The target is an endonuclease from the Bacteroidota/Chlorobiota group.

Target sequence: MAAYTYIVTNPGRKVLYVGVTNDLRRRIVEHYLERGSQKSFAGRYYCFNLIWYDSFPSMHEAIQAEKRIKGKKRKWKEDLVSQINPSWNFLNKEVLGEWPPNKTQPPKSS

Starting minibinder sequence: NDLEFEEKVDGLMKEFSGPSPEAIGLRHAVNIIKSNRKKLIKELGREVTPEEVAERVIKDAPFLSEDLREPLRIVAERLSQ

Computed backbone of the complex, before any changes:
């Protein structure tokens, strides 16, 4: 089972949200479906465009990575993204195959 | 050359299709090498091999998990063939 730490942003790349999950495909679809919702930060700020992620053998390691990244200032997070994604491309399609998702179902459940 | 590199990239993206974590990791590695190759050529002022790109990413990104290192090296080898 893979665990992931990831960063999503809004279309304008102005707001960053750091998250952790054991199901990256489902989580990114959830962010998209929650867009505009006032119930979460990522929803409120339209953060559903994936710009960075890494995988870990355990949720413990992914959570530790998340905590480190969340505690850093914006410039540090930007540099982290640019190290592997210098063009800040949206990575949703590489994870999901097609983007935006077909309605309602995550592509692969874990 | 750039056309041959892009053709190999496209081929690997098709080969590594699918929803599995392993396939996702390999596609991630392909895109990391593709994006960083352009950056590294500009930085060094010369052509670079995919292996050189992969090793530079591993060196310069200390927060990369060990799980990403193997896909980067596998993909770099495939792109060099």
């Amino acid at each position: 089972m893979a665990a992931y730490t990831y960063i999503v942003t809004n279309p304008g790349r102005k707001v960053l949200y750091v998250g952790v999950t054991n199901d990256l495909r489902r989580r990114i679809v959830e962010h998209y479906l929650e867009r505009g919702s006032q119930k979460s930060f990522a929803g409120r700020y339209y953060c559903f465009n994936l710009i960075w992620y890494d995988s870990f053998p355990s949720m413990h390691e992914a959570i530790q990575a998340e905590k480190r990244i969340k505690g850093k200032k914006r410039k540090w997070k930007e540099d982290l993204v640019s190290q592997i994604n210098p063009s800040w491309n949206f990575l949703n399609k590489e994870v999901l195959g097609e983007w935006p998702p077909n309605k309602t179902q995550p592509p692969k459940s874990s | 050359n750039d056309l041959e590199f892009e053709e190999k990239v496209d081929g690997l993206m098709k080969e590594f299709s699918g929803p599995s974590p392993e396939a996702i990791g390999l596609r991630h590695a392909v895109n990391i090498i593709k994006s960083n190759r352009k950056k590294l050529i500009k930085e060094l002022g010369r052509e670079v091999t995919p292996e050189e790109v992969a090793e530079r990413v591993i060196k310069d990104a200390p927060f990369l998990s060990e799980d990403l290192r193997e896909p980067l090296r596998i993909v770099a080898e495939r792109l060099s063939q």

All structures and binding effects described here are computational predictions, not experimental measurements.

## Trial 1: I32→T

The I32→T variant's engagement with the target likely intensifies. In binder helix 2, the smaller, more polar threonine rests against target I84 just as isoleucine does, so the contacts do not explain the gain. This variant becomes the running best.

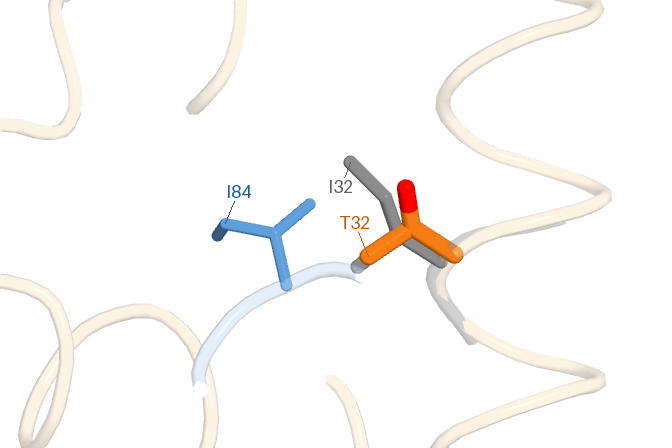
I32→T beside target I84, with the old side chain in gray, the new one in orange and target residues in blue. Throughout, dashed lines are the polar contacts of just the one model drawn; only those that persist from model to model count as bonds in the text.

## Trial 2: D60→A + F63→Y + S65→R

This variant is classified as strongly affinity-reducing, with no reliable pose predicted. In the running best, binder D60 only grazes target Q83, while loop residue F63 lies against target R68 and L80. Binder S65 hydrogen-bonds to target D54 and the S55 backbone, a close fit that a long arginine may be unable to reproduce. The changes are dropped.

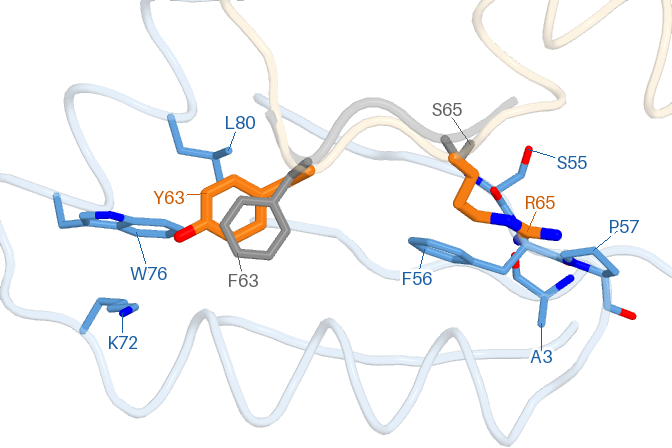
F63→Y and S65→R near target S55, F56, W76 and L80, with the variant laid onto the earlier pose.

## Trial 3: N31→H + F63→H + L68→E

Predicted binding deteriorates sharply versus the running best, and the binder cannot be placed with confidence. The changes replace binder N31, which hydrogen-bonds to target E94, make position 63 more polar beside target L80, and put an acid where helix 4 meets target D54. Charge repulsion there is plausible but not isolated. None is kept.

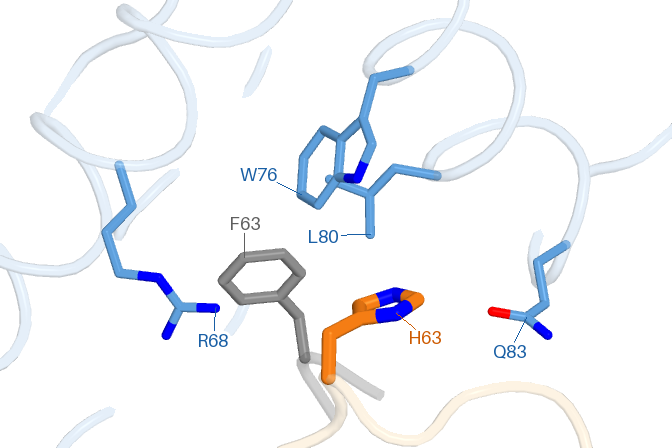
F63→H with target R68, W76, L80 and Q83.

## Trial 4: T32→I + F63→S + D67→I

For this combination, the predicted binding verdict is highly unfavorable, and no dependable pose emerges. Reverting binder position 32 undoes the earlier gain. Serine lacks the bulk that F63 presents to target R68 and L80, and isoleucine cannot make the side-chain hydrogen bond from binder D67 to target S55. The running best stands.

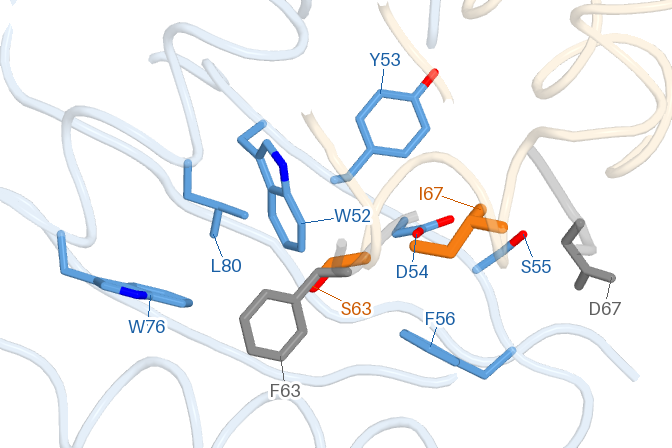
F63→S and D67→I near target D54, S55, W76 and L80, with the variant laid onto the earlier pose.

## Trial 5: H28→K

The H28→K variant's engagement with the target likely fades. In binder helix 2, histidine lies against target Y53 and hydrogen-bonds to target E94. Lysine stays on Y53, bonding to its backbone, but exchanges E94 for a salt bridge with target D54. Elsewhere, binder S35 gains bonds to target S87, while binder S65 loses its bond to the target S55 backbone. The new charge pair apparently does not repay the losses, and H28 stays.

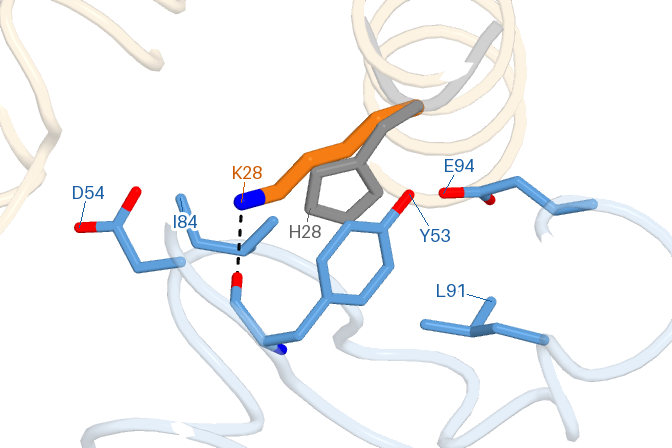
H28→K with target Y53, D54 and E94.

## Trial 6: R27→V

The R27→V mutant is predicted to be strongly affinity-reducing and yields no trustworthy pose. Although it lies near the like charge of target R25, the arginine reaches from binder helix 2 to hydrogen-bond with the backbone of target E94. Valine has neither that reach nor a side-chain donor, and it is less suited to a helix. R27 is retained.

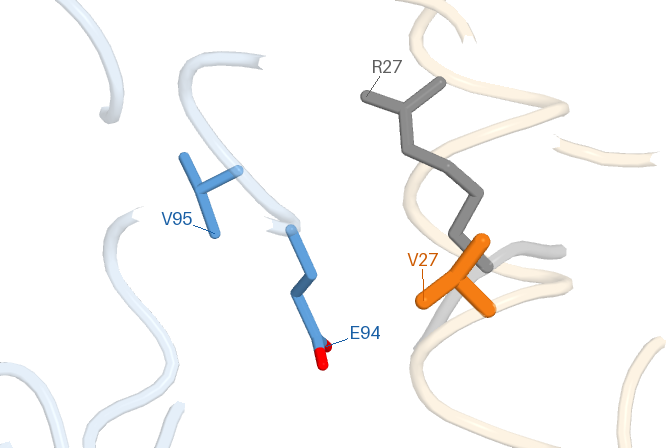
R27→V with target E94 and V95.

## Trial 7: S35→D + D67→R

Predicted binding improves greatly over the running best. In binder helix 2, S35 simply touches target P86, whereas aspartate adds hydrogen bonds to target S87, including its backbone, and N89. In helix 4, arginine gives up the D67 hydrogen bond to target S55 but bonds to the backbones of target M1 and F56 and lies along S55, F56 and P57.

A carboxylate suits the donors of the target loop, and arginine suits backbone carbonyls, so either change could drive the gain. Both are carried forward.

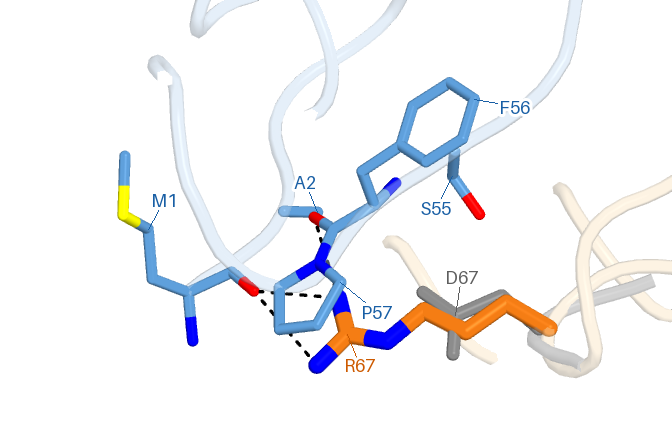
D67→R with target M1, S55, F56 and P57.

## Trial 8: N36→L + S65→I

Here the computed binding verdict is highly unfavorable, and the binder adopts a different pose. In the running best, binder N36 hydrogen-bonds to the backbone of target I84, and binder S65 bonds to target D54 and S55. Neither hydrophobic replacement holds a lasting contact. As in trial 2, losing the serine accompanies a large setback, suggesting that its small hydroxyl side chain matters. Both changes are discarded.

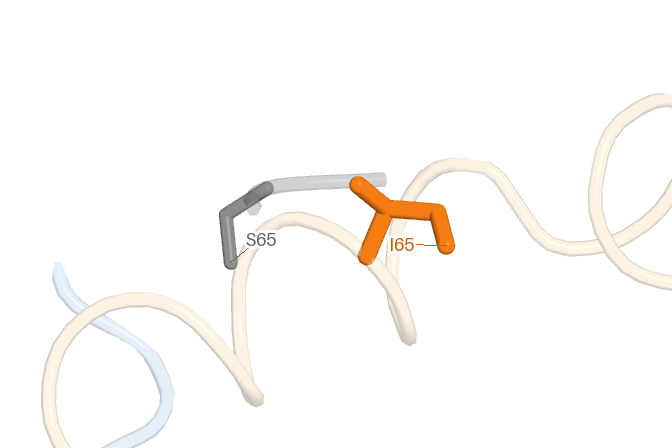
S65→I, with the old binder laid onto the new pose and no target residue near enough to draw.

## Trial 9: I58→M

The I58→M variant's engagement with the target likely remains steady. Neither side chain at this position in binder helix 3 makes persistent contact with the target, consistent with a neutral exchange of hydrophobic residues. The running best is unchanged.

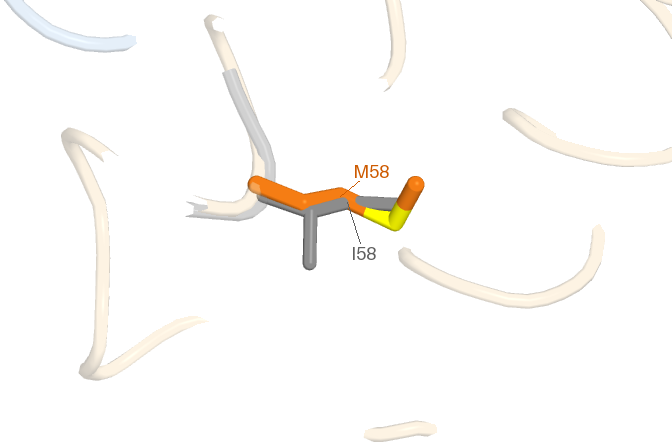
I58→M, with no target residue near enough to draw.

## Trial 10: T32→W + F63→M

The prediction classifies this pair as strongly affinity-reducing, with no credible placement of the binder. Tryptophan may be too large for the space that binder T32 occupies against target I84. Flexible methionine may also fit target R68, W76 and L80 less well than the F63 ring. The effects cannot be separated, and neither change is kept.

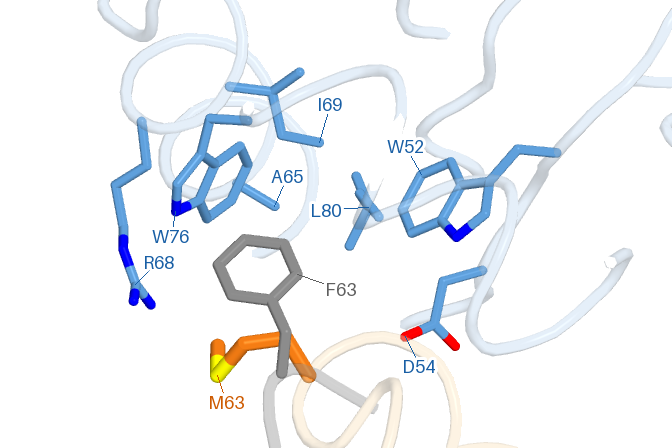
F63→M near target R68, I69, W76 and L80, with the variant laid onto the earlier pose.

## Trial 11: K14→E + N36→V + P71→A

Modelled binding improves over the running best. In binder helix 2, valine trades the N36 hydrogen bond to the target I84 backbone for nonpolar contact with I84, while staying against target P86. Binder positions 14 and 71 have no stable target contact before or after, although alanine may steady helix 4 better than proline.

Binder R27 and H28 lose some packing with target E94, as does binder R67 with target S55. No single change can be credited, and all three enter the running best.

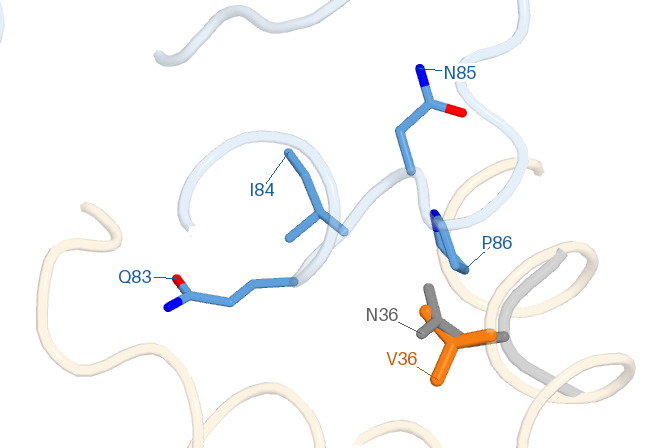
N36→V with target Q83, I84, N85 and P86.

## Trial 12: S20→N + L64→H + R67→M

For these changes, the predicted binding verdict is neutral. Binder loop position 20 loses only a marginal contact with target S110. At binder position 64, histidine keeps the leucine's contact with target I84, hydrogen-bonds to target W52 and reaches L80 and Q83. Methionine lies along target S55, F56 and P57 but forfeits the backbone bonds of binder R67. Gains and losses may cancel, and the variant is not adopted.

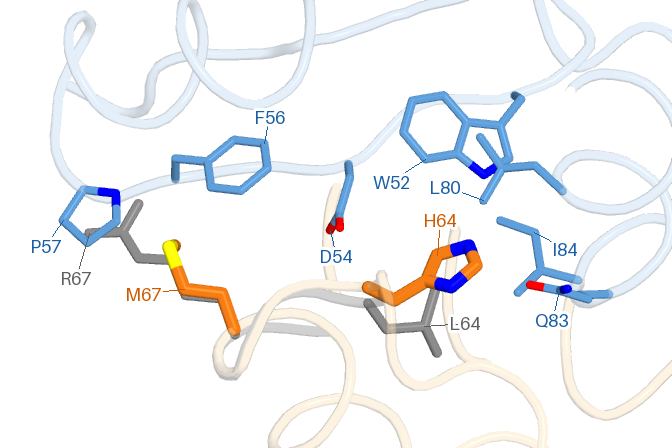
R67→M and L64→H with target W52, F56, P57, L80 and I84.

## Trial 13: N31→Q + K38→R + A61→L

This variant's engagement with the target likely fades markedly. At binder position 31, the longer glutamine touches target E94 but loses the asparagine's hydrogen bond. Binder R38 gains a bond to target S87, which lysine only brushes, and binder L61 extends the alanine's contact with target Q83 to I84. Meanwhile, binder P19 and I24 both leave target R25. The added bulk may unseat that end of the interface, and the changes are dropped.

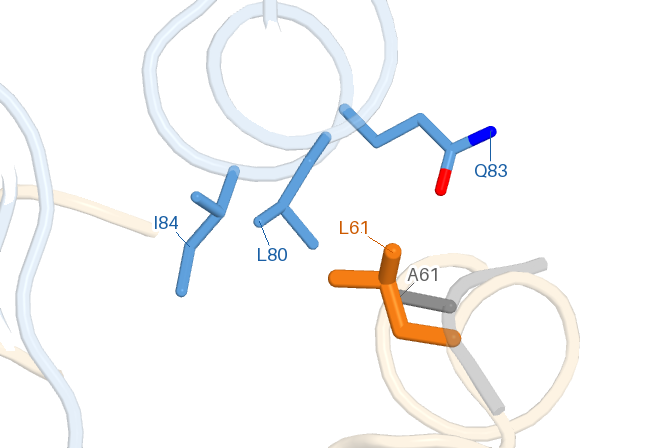
A61→L with target L80, Q83 and I84.

## Trial 14: D35→E + F63→Y

This pair is predicted to be affinity-neutral. At binder position 35, glutamate preserves the hydrogen bonds to target S87 and N89, apart from the one to the S87 backbone. Binder Y63 stays against target R68 and W76 but loses the phenylalanine's contacts with A65, I69 and L80. Tyrosine is tolerated here, which suggests that it was not the sole problem in trial 2. The running best stands.

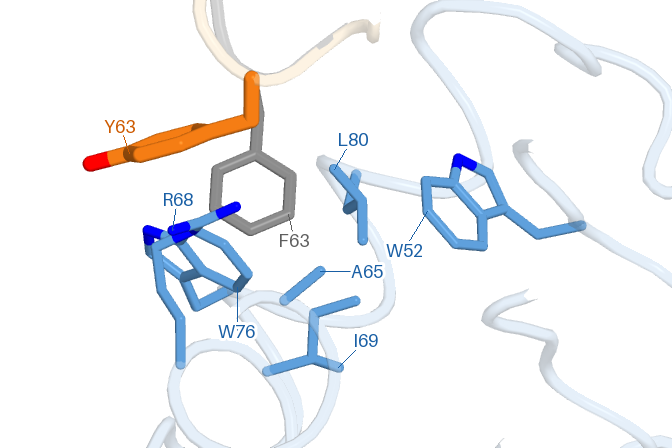
F63→Y with target A65, R68, I69, W76 and L80.

## Trial 15: R27→G + R67→K

Computed binding deteriorates versus the running best. Glycine removes the hydrogen bonds from binder R27 to the backbones of target E94 and V95. Lysine keeps the charge of binder R67 but loses its backbone bonds to target M1 and F56, only skimming A2 and S55. Charge alone apparently does not reproduce arginine's contacts, although the loss could stem mainly from position 27. Both arginines stay.

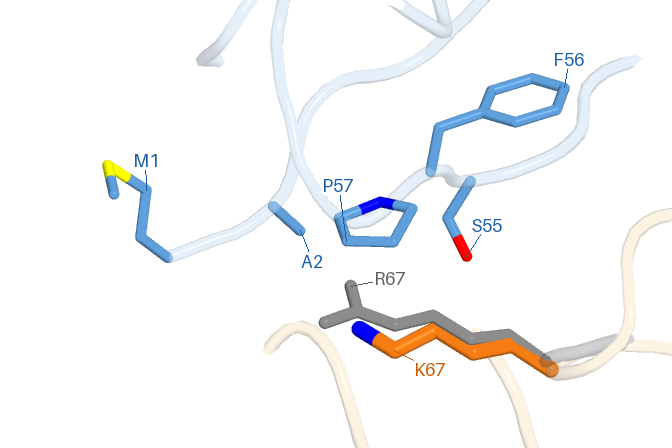
R67→K with target M1, A2, S55, F56 and P57.

## Trial 16: F63→I + L68→H

Looking at F63→I + L68→H, the modelled binding verdict is neutral. Binder I63 retains target R68, I69, W76 and L80 and exchanges A65 for W52, so an aromatic ring seems dispensable. Binder H68 stays against target D54 and adds I84. Binder P62 moves onto target R68, W76 and L80, while binder D35 loses its bond to target N89 and binder L64 leaves target I84. The changes are not carried forward.

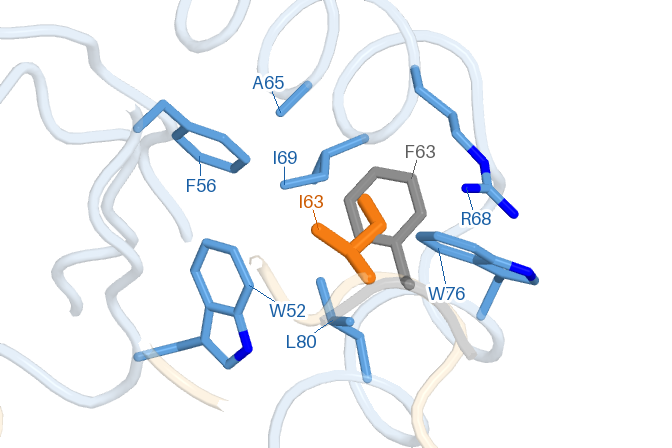
F63→I with target W52, R68, I69, W76 and L80.

## What the predictions favor

The overall best is the trial 11 design, carrying K14→E + I32→T + S35→D + N36→V + D67→R + P71→A. Its interface is modelled with confidence, and its predicted binding is far better than that of the starting design.

Final sequence: NDLEFEEKVDGLMEEFSGPSPEAIGLRHAVNTIKDVRKKLIKELGREVTPEEVAERVIKDAPFLSERLREALRIVAERLSQ

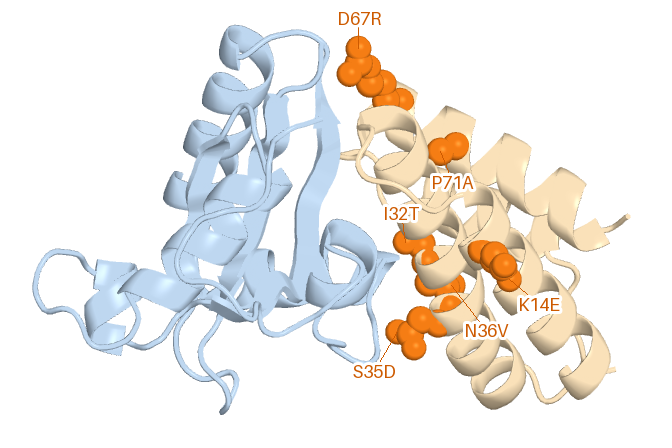
The final complex, with the target in pale blue, the binder in pale orange and side chains that differ from the start as orange spheres.

Along binder helix 2, the predictions favor R27, H28 and N31 as hydrogen-bond partners for target E94 and the nearby backbone. They also favor compact side chains, T32 and V36, against target I84, and an acid at binder position 35 facing target S87 and N89.

In the binder loop, position 63 appears to need a sizeable, largely hydrophobic side chain against target R68, W76 and L80. Phenylalanine serves, and tyrosine and isoleucine are tolerated in the combinations tried. Binder S65 supplies a small hydroxyl at target D54 and S55. At binder position 67, arginine reaches the target backbone, although methionine is tolerated alongside other changes.

The predictions argue most directly against valine at binder position 27 and lysine at 28. From combined changes, they also caution against replacing binder N31 or S65, placing tryptophan at 32, putting small or polar residues at 63, and setting an acid at 68 opposite target D54.